A β-strand glutamine, set just ahead of a proline-bearing loop, marks the site examined here on a bacterial YkgJ family cysteine cluster protein. The binder was a nanobody of 116 residues, numbered sequentially along its chain. All structures and binding effects below were predicted by a model, and experiments might show otherwise.

Target sequence: MFNKHSAKSGRKQAKRQKDEKREKNPCEKCIPAKCCMYFSIEIDEPEDEGDYDDLLWIIAHKDVEIYVNDDKWYLMVQTPCRFYDPVRGCLIYPRRPRICREHRLEECEFDEDYGFDLHFHSFEELDRYIRNNT

Starting nanobody: EVQLVESGGGQVETGGSLRLSCQASGSTSSPNYYAWFRQRPGKEREFVATIISTGGTITYGSSVKGRFTISRDNAKSTVYLQMNSLKPEDTAVYYCYALLGFRDSWGQGTQVTVSS

Co-folded model of the target and the binder:
């Protein structure tokens, strides 16, 4: 079953350059490679006003978002991987970190609707949530 | 969902200039990542330029670097592509792309035709 509440793993698809004996890199067709445009880190669920205030400080920074999926809280940073080339794909494909290597083709997805339980794109969105739920 | 509307395409002679615009709507937040792609006749879609909101990180495809300039106006949720010194090889349908969180959107495209 496709889990519309699953957190995005943030795995990168890498392309191996100039190796004729290796498998084709399917990430050449995934333009832009969404999994190379951000990373996410699981964070502790906020339990009190101090915890929520810490999250406000975090999301006050640009390109930082917070989302909740399957009761787990995540910090997301929107930043392109330095080894992603929009023309050539992953410049270090044969040497990808483990998280990128373990990402299977069938799991390479940004379906239209990954539906998170909660998603805060900005300081104002999180601040509003806190006011309405505490 | 973010909706993207391109404008500014058209026909121009070699050496001319055009400015494409892409306005994002349908969200309370501005996208953090914009890009332009193009599809030339008989070719696969290719990357043209990208801009990230923080730090203004900008990247260009090698065939357009030095001739094209991407910029954005966050207050208007709009990204621009200034295309100078146009060549017949730049003839293509140009697509705006935006990413907000995990959701992406593509515009319907605008035709740019560069005549010799």
């Amino acid at each position: 079953m496709f889990n519309k509440h699953s957190a995005k793993s943030g795995r990168k698809q890498a392309k191996r350059q100039k190796d004729e004996k290796r498998e084709k890199n399917p990430c050449e067709k995934c333009i832009p490679a969404k999994c190379c445009m951000y990373f996410s880190i699981e964070i502790d669920e906020p339990e009190d006003e101090g915890d929520y205030d810490d999250l406000l400080w975090i999301i006050a920074h640009k390109d930082v978002e917070i989302y909740v999926n399957d009761d787990k809280w995540y910090l997301m940073v929107q930043t392109p991987c330095r080894f992603y080339d929009p023309v050539r794909g992953c410049l270090i494909y044969p040497r990808r970190p483990r998280i990128c290597r373990e990402h299977r083709l069938e799991e390479c997805e940004f379906d239209e609707d990954y539906g998170f339980d909660l998603h805060f794109h900005s300081f104002e969105e999180l601040d509003r949530y806190i006011r309405n739920n505490t | 969902e973010v909706q993207l509307v391109e404008s500014g395409g058209g026909q121009v002679e070699t050496g001319g200039s055009l400015r494409l615009s892409c306005q994002a709507s349908g969200s309370t937040s501005s996208p953090n990542y914009y890009a332009w792609f193009r599809q030339r006749p008989g070719k696969e879609r290719e990357f043209v330029a990208t801009i990230i909101s923080t730090g203004g990180t900008i990247t260009y495809g090698s065939s357009v670097k030095g001739r094209f300039t991407i910029s954005r106006d966050n207050a208007k949720s709009t990204v621009y592509l200034q295309m100078n010194s146009l060549k017949p090889e730049d003839t293509a349908v140009y697509y705006c792309y935006a990413l907000l969180g995990f959701r992406d959107s593509w515009g319907q495209g605008t035709q740019v035709t560069v005549s010799s």

## Mutant 1: S29N, N32V, Y33F

S29N, N32V and Y33F altered CDR1 of the starting nanobody, which had no reliable pose from which to read contacts. The modelled interface improved greatly, and this mutant became the current lead. V32 packed against target M37, Q78 and P80, F33 met target P32, and N29 grazed target H121. More hydrophobic side chains probably suited this methionine and proline surface, although the mutations were not separated here.

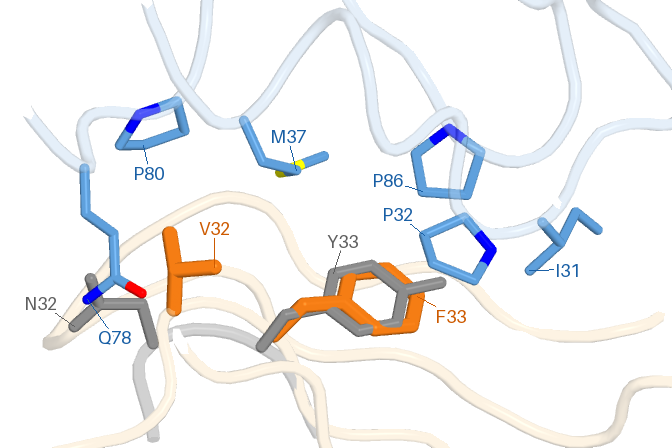
N32V and Y33F near target P32, M37, Q78 and P80, with old side chains gray, new ones orange and target residues blue. The close-ups each come from a single predicted structure, whose polar contacts are dashed; a bond that most other predictions lack is treated as absent in the text.

## Mutant 2: S53G, G55D

In CDR2, S53G removed a side chain that brushed target P80, and G55D added an acid where there was no persistent contact. The pair was predicted to strengthen binding and was carried forward. G53 still only brushed P80 and D55 made no lasting contact, so the contacts did not explain the gain.

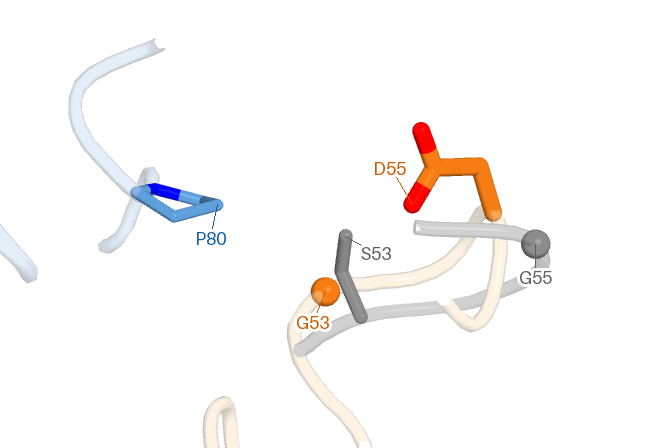
S53G and G55D with target P80.

## Mutant 3: F33Y

F33Y restored the hydroxyl to a CDR1 ring that lay against target P32 and M37. This mutant was a much poorer predicted binder. Y33 kept both partners, but binder S30 lost its backbone hydrogen bond to target Q78, binder V32 left target M37, and binder F47 left target I31. The hydroxyl may have been poorly accommodated in these nonpolar surroundings, shifting neighbouring contacts.

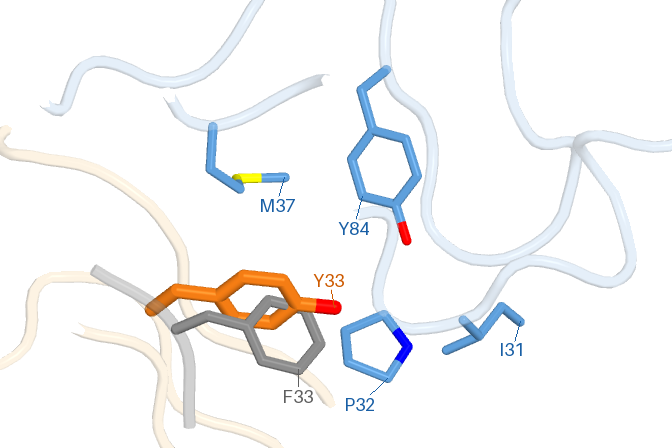
F33Y among target I31, P32, M37 and Y84.

## Mutant 4: P31N, L99S

P31N replaced a CDR1 proline that lightly touched target Q78, and L99S shortened a CDR3 leucine packed against target K34 and M37. The modelled interface deteriorated sharply. N31 hydrogen-bonded to target D63 and Q78, the S99 backbone bonded to Q78, and binder F33 reached target Y84 and P86. However, binder S30 lost its bond to Q78, and binder V32 separated from M37 and Q78. The new polar contacts apparently could not make up for the lost packing.

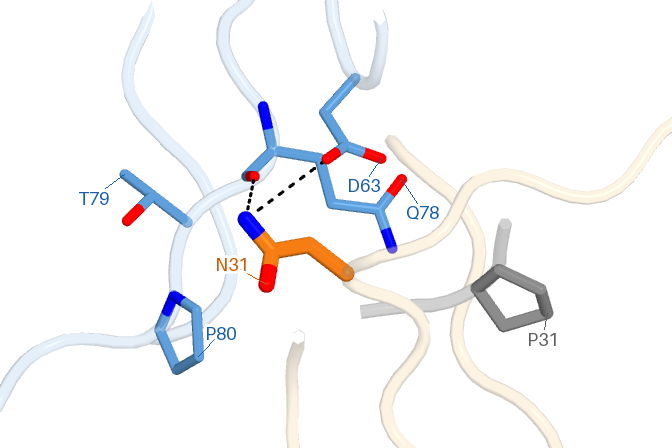
P31N beside target D63, Q78, T79 and P80.

## Mutant 5: S30N, F33Y, L100P

S30N, F33Y and L100P changed, respectively, a serine whose backbone bonded to target Q78, the ring on target P32 and M37, and a leucine at the edge of Q78. The combination ranked far worse and could not be placed reliably on the target. F33Y had been unfavourable alone, leaving the effects of the other mutations unresolved.

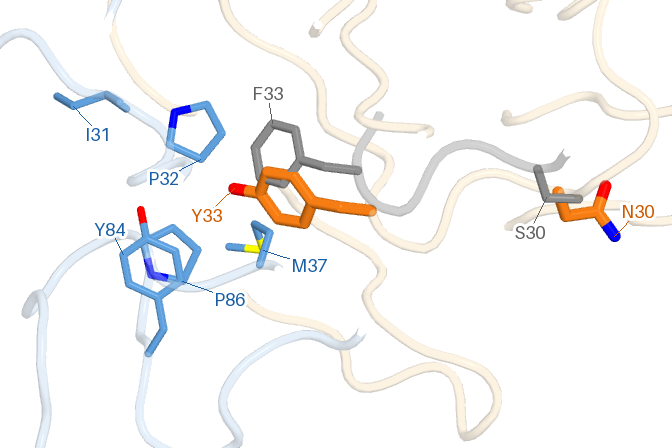
F33Y and S30N, shown with target P32, M37, Y84 and P86.

## Mutant 6: I52T, F102W

I52T affected a CDR2 residue lying across target M37, P80, Y84 and P86. F102W enlarged a CDR3 ring nestled among target Y38, Y67, M76, Y114, F116 and H119. Together they were predicted to destabilize the complex severely. T52 retained only P80, while W102 lost Y38 and gained target H5. The smaller, polar threonine probably covered its patch poorly, though the bulkier indole may also have contributed.

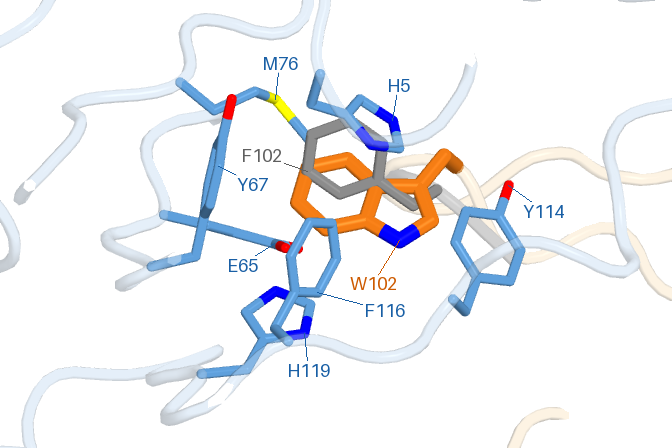
F102W among target H5, Y67, M76, Y114, F116 and H119.

## Mutant 7: T50L, L99K

T50L replaced a CDR2 threonine resting on target P86, and L99K put a charge in place of the leucine on target K34 and M37. Predicted binding weakened greatly, and no dependable pose remained. Repulsion between binder K99 and target K34 was plausible, but T50L could not be excluded as a cause.

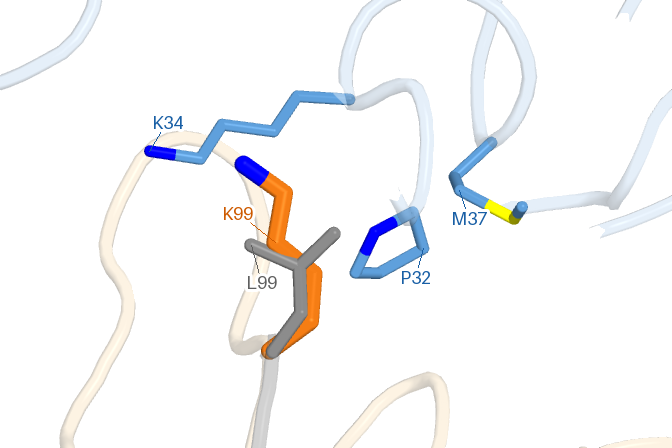
L99K near target P32, K34 and M37.

## Mutant 8: V32Y, G101K, D104E

V32Y enlarged the valine on target M37, Q78 and P80. In CDR3, G101K replaced a glycine whose backbone bonded to target Q78, and D104E lengthened the salt-bridge partner of target K34. The mutant ranked far below the current lead, with its placement uncertain. Added bulk at binder positions 32 and 101 may have crowded Q78, although no mutation was isolated.

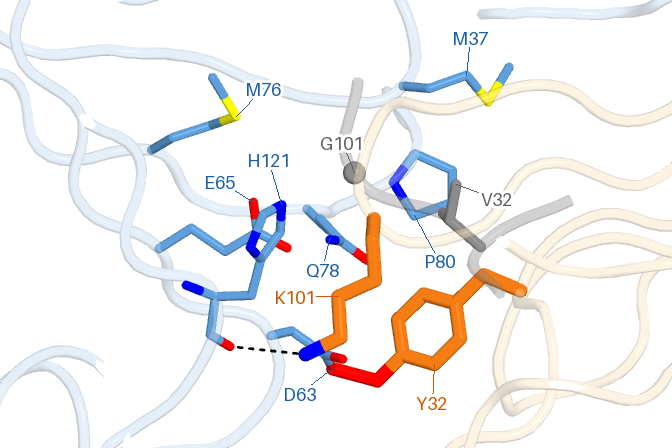
V32Y and G101K around target M37, E65, M76, Q78 and P80.

## Mutant 9: L99F

L99F exchanged the leucine on target K34 and M37 for an aromatic residue. This alone gave a much poorer predicted binder that lacked a trustworthy pose. Hydrophobicity therefore seemed insufficient here. Together with the serine and lysine mutants, the result suggested that this helical surface favoured the size and shape of leucine.

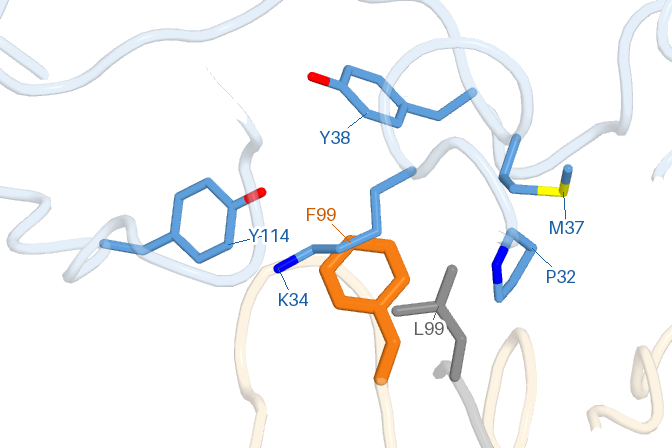
L99F beside target P32, K34, M37 and Y38.

## Mutant 10: G101T

G101T added a branched side chain to the glycine that hydrogen-bonded to target Q78. The mutation was predicted to weaken binding substantially. Yet T101 kept that bond, formed another with target E65 and packed on target E65 and M76, while binder L99 gained target P32. These contacts did not account for the decline; the loop may have needed a backbone conformation best suited to glycine.

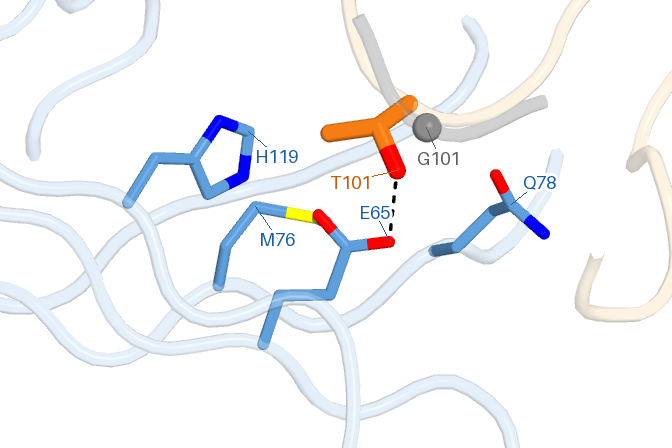
G101T with target E65, M76, Q78 and H119.

## Mutant 11: G101P, F102I

G101P and F102I altered both the glycine bonded to target Q78 and the adjacent ring in the pocket around target Y67 and F116. The modelled interface deteriorated drastically, leaving no well-defined pose. Proline restricts the backbone and lacks an amide hydrogen, and isoleucine offers no aromatic face, so either could have been responsible.

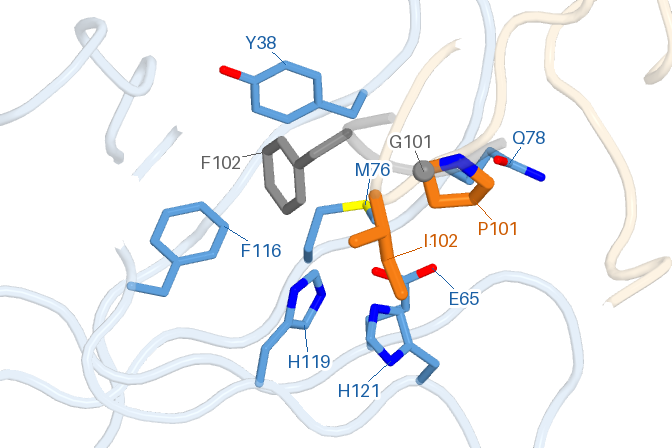
G101P and F102I near target Y38, M76, Q78, F116 and H119.

## Mutant 12: T54S

T54S removed a methyl group from a CDR2 residue with no consistent target contact. Predicted binding was essentially unchanged, and the current lead was retained. S54 likewise stayed out of the interface, which probably explained the tolerance.

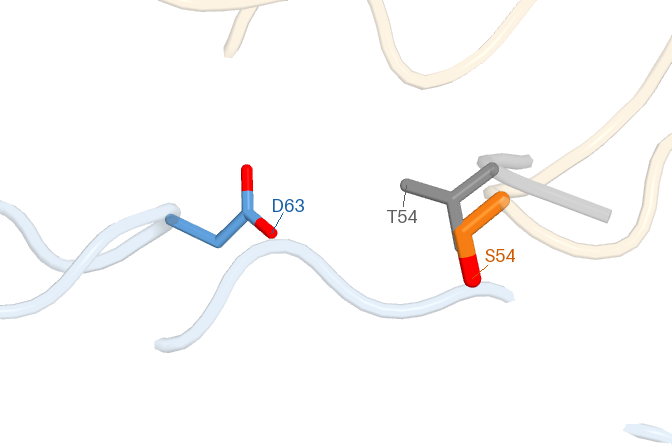
T54S with target D63.

## Mutant 13: V32Y, F33L, G101I

V32Y and F33L reshaped the CDR1 pair covering target P32, M37, Q78 and P80, while G101I replaced the glycine bonded to Q78. The mutant ranked far worse, and its binding mode could not be established. Isoleucine, like threonine, is β-branched and may have strained CDR3, but the CDR1 mutations could also have mattered.

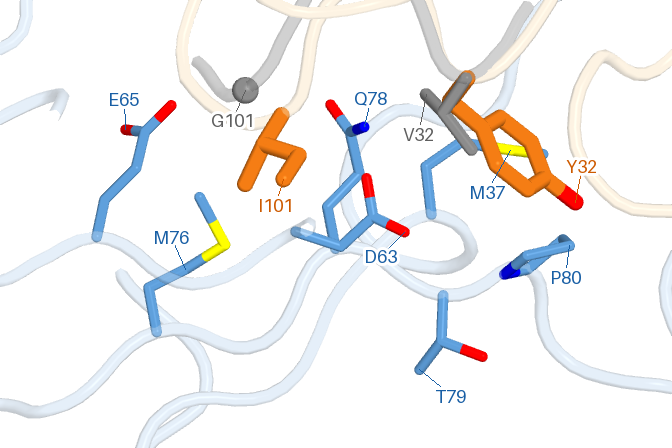
G101I and V32Y around target M37, E65, M76, Q78 and P80.

## Mutant 14: N29Y

N29Y placed a large ring at a CDR1 position that only skimmed target H121. The mutant ranked about level with the current lead and was not adopted. Y29 packed against target D63 and E65 and hydrogen-bonded to E65. At this apparently peripheral position, the cost of desolvating the acids may have offset the new contacts.

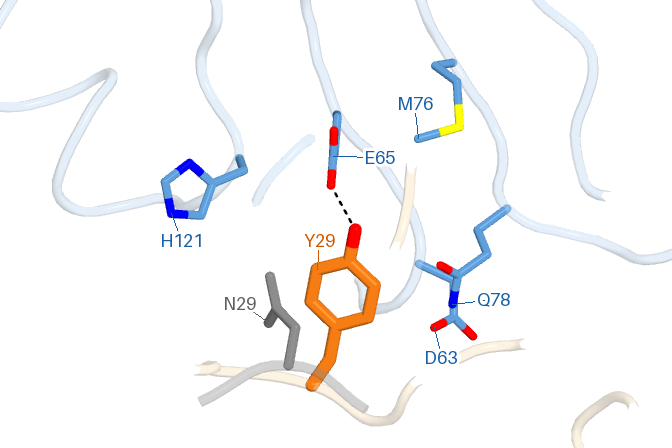
N29Y near target D63, E65 and H121.

## Mutant 15: R103T, D104I

R103T replaced a CDR3 arginine without a stable target contact, and D104I removed the acid paired with target K34. The mutations were predicted to destabilize the complex. I104 still packed on K34 and the backbone of binder F102 bonded to it, but the salt bridge was gone. Binder S30 and V32 also lost target Q78 and M37, respectively. Loss of the charge pair was a likely contributor, although R103T was not tested separately.

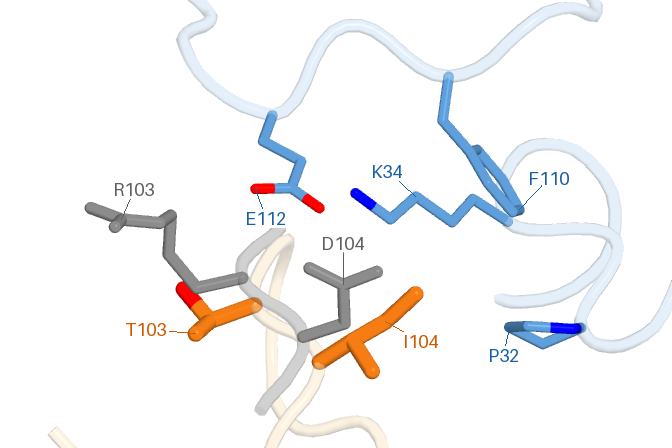
D104I and R103T with target P32, K34, F110 and E112.

## Mutant 16: L100V

L100V shortened the CDR3 leucine that made slight contact with target Q78. The mutant was a better predicted binder and became the current lead. V100 only grazed target E65 and Q78, but binder T28 now packed on target S122, and binder N29 packed on target D63 and bonded to its backbone. The benefit therefore seemed indirect, with the smaller residue perhaps letting CDR1 settle closer.

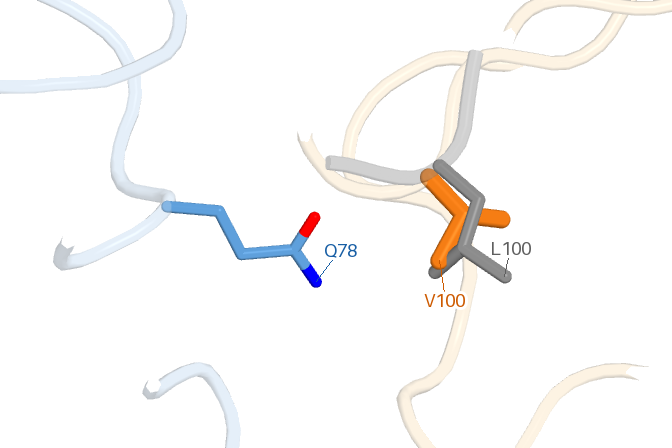
L100V beside target Q78.

## Mutant 17: G53V, T59I

In CDR2, G53V added bulk to the glycine bordering target P80, and T59I made a residue on target P86 more hydrophobic. The modelled interface deteriorated greatly. I59 extended to target V87 and binder T54 reached P80, but V53 held no persistent contact. Binder N29, V32 and I52 lost packing on target D63, T79 and M37, respectively. Either mutation may have displaced the loops from the central patch.

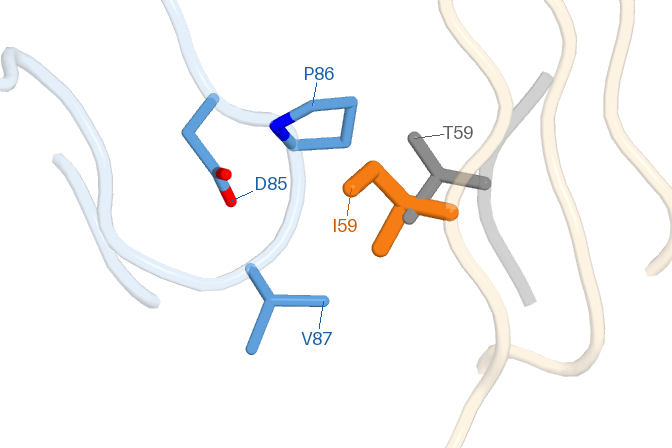
T59I against target D85, P86 and V87.

## What the predictions favoured

The best design overall was mutant 16, which carried S29N, N32V, Y33F, S53G, G55D and L100V. It ranked far above the starting nanobody and had a confidently predicted interface.

Final nanobody: EVQLVESGGGQVETGGSLRLSCQASGSTNSPVFYAWFRQRPGKEREFVATIIGTDGTITYGSSVKGRFTISRDNAKSTVYLQMNSLKPEDTAVYYCYALVGFRDSWGQGTQVTVSS

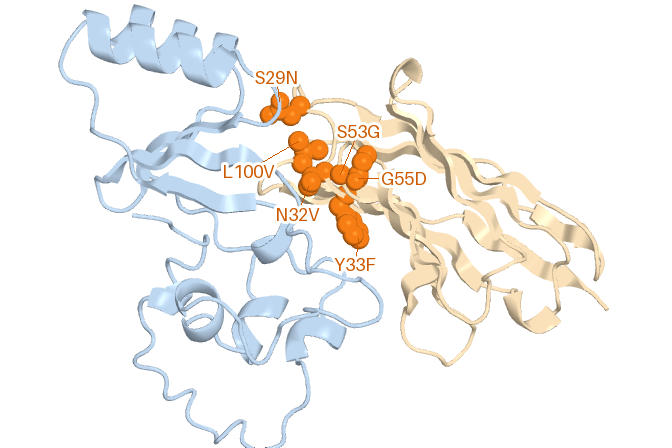
The final complex, with the target pale blue, the binder pale orange and side chains differing from the start as orange spheres.

The predictions favoured closely fitted nonpolar side chains around target M37, supplied by binder V32, F33, I52 and L99. Target Q78 was held by backbone hydrogen bonds from binder S30 and G101. Binder F102 filled the pocket of target Y38, Y67, M76, F116 and H119, and binder D104 paired with target K34. At the margins, binder F37 and F47 covered target I31, and binder T50 and T59 rested on target P86. Valine was preferred to leucine at binder position 100, while positions 29 and 54 tolerated the substitutions tried on the lead.

The clearest binder changes to avoid were tyrosine at 33, phenylalanine at 99 and threonine at 101, each unfavourable alone. Combined mutants argued more tentatively against enlarging V32 or G53, making I52 or L99 polar, replacing F102 or removing the charge at 104. Overall, the predictions favoured preserving the packing on target M37 and the backbone bonds to target Q78 over adding contacts elsewhere.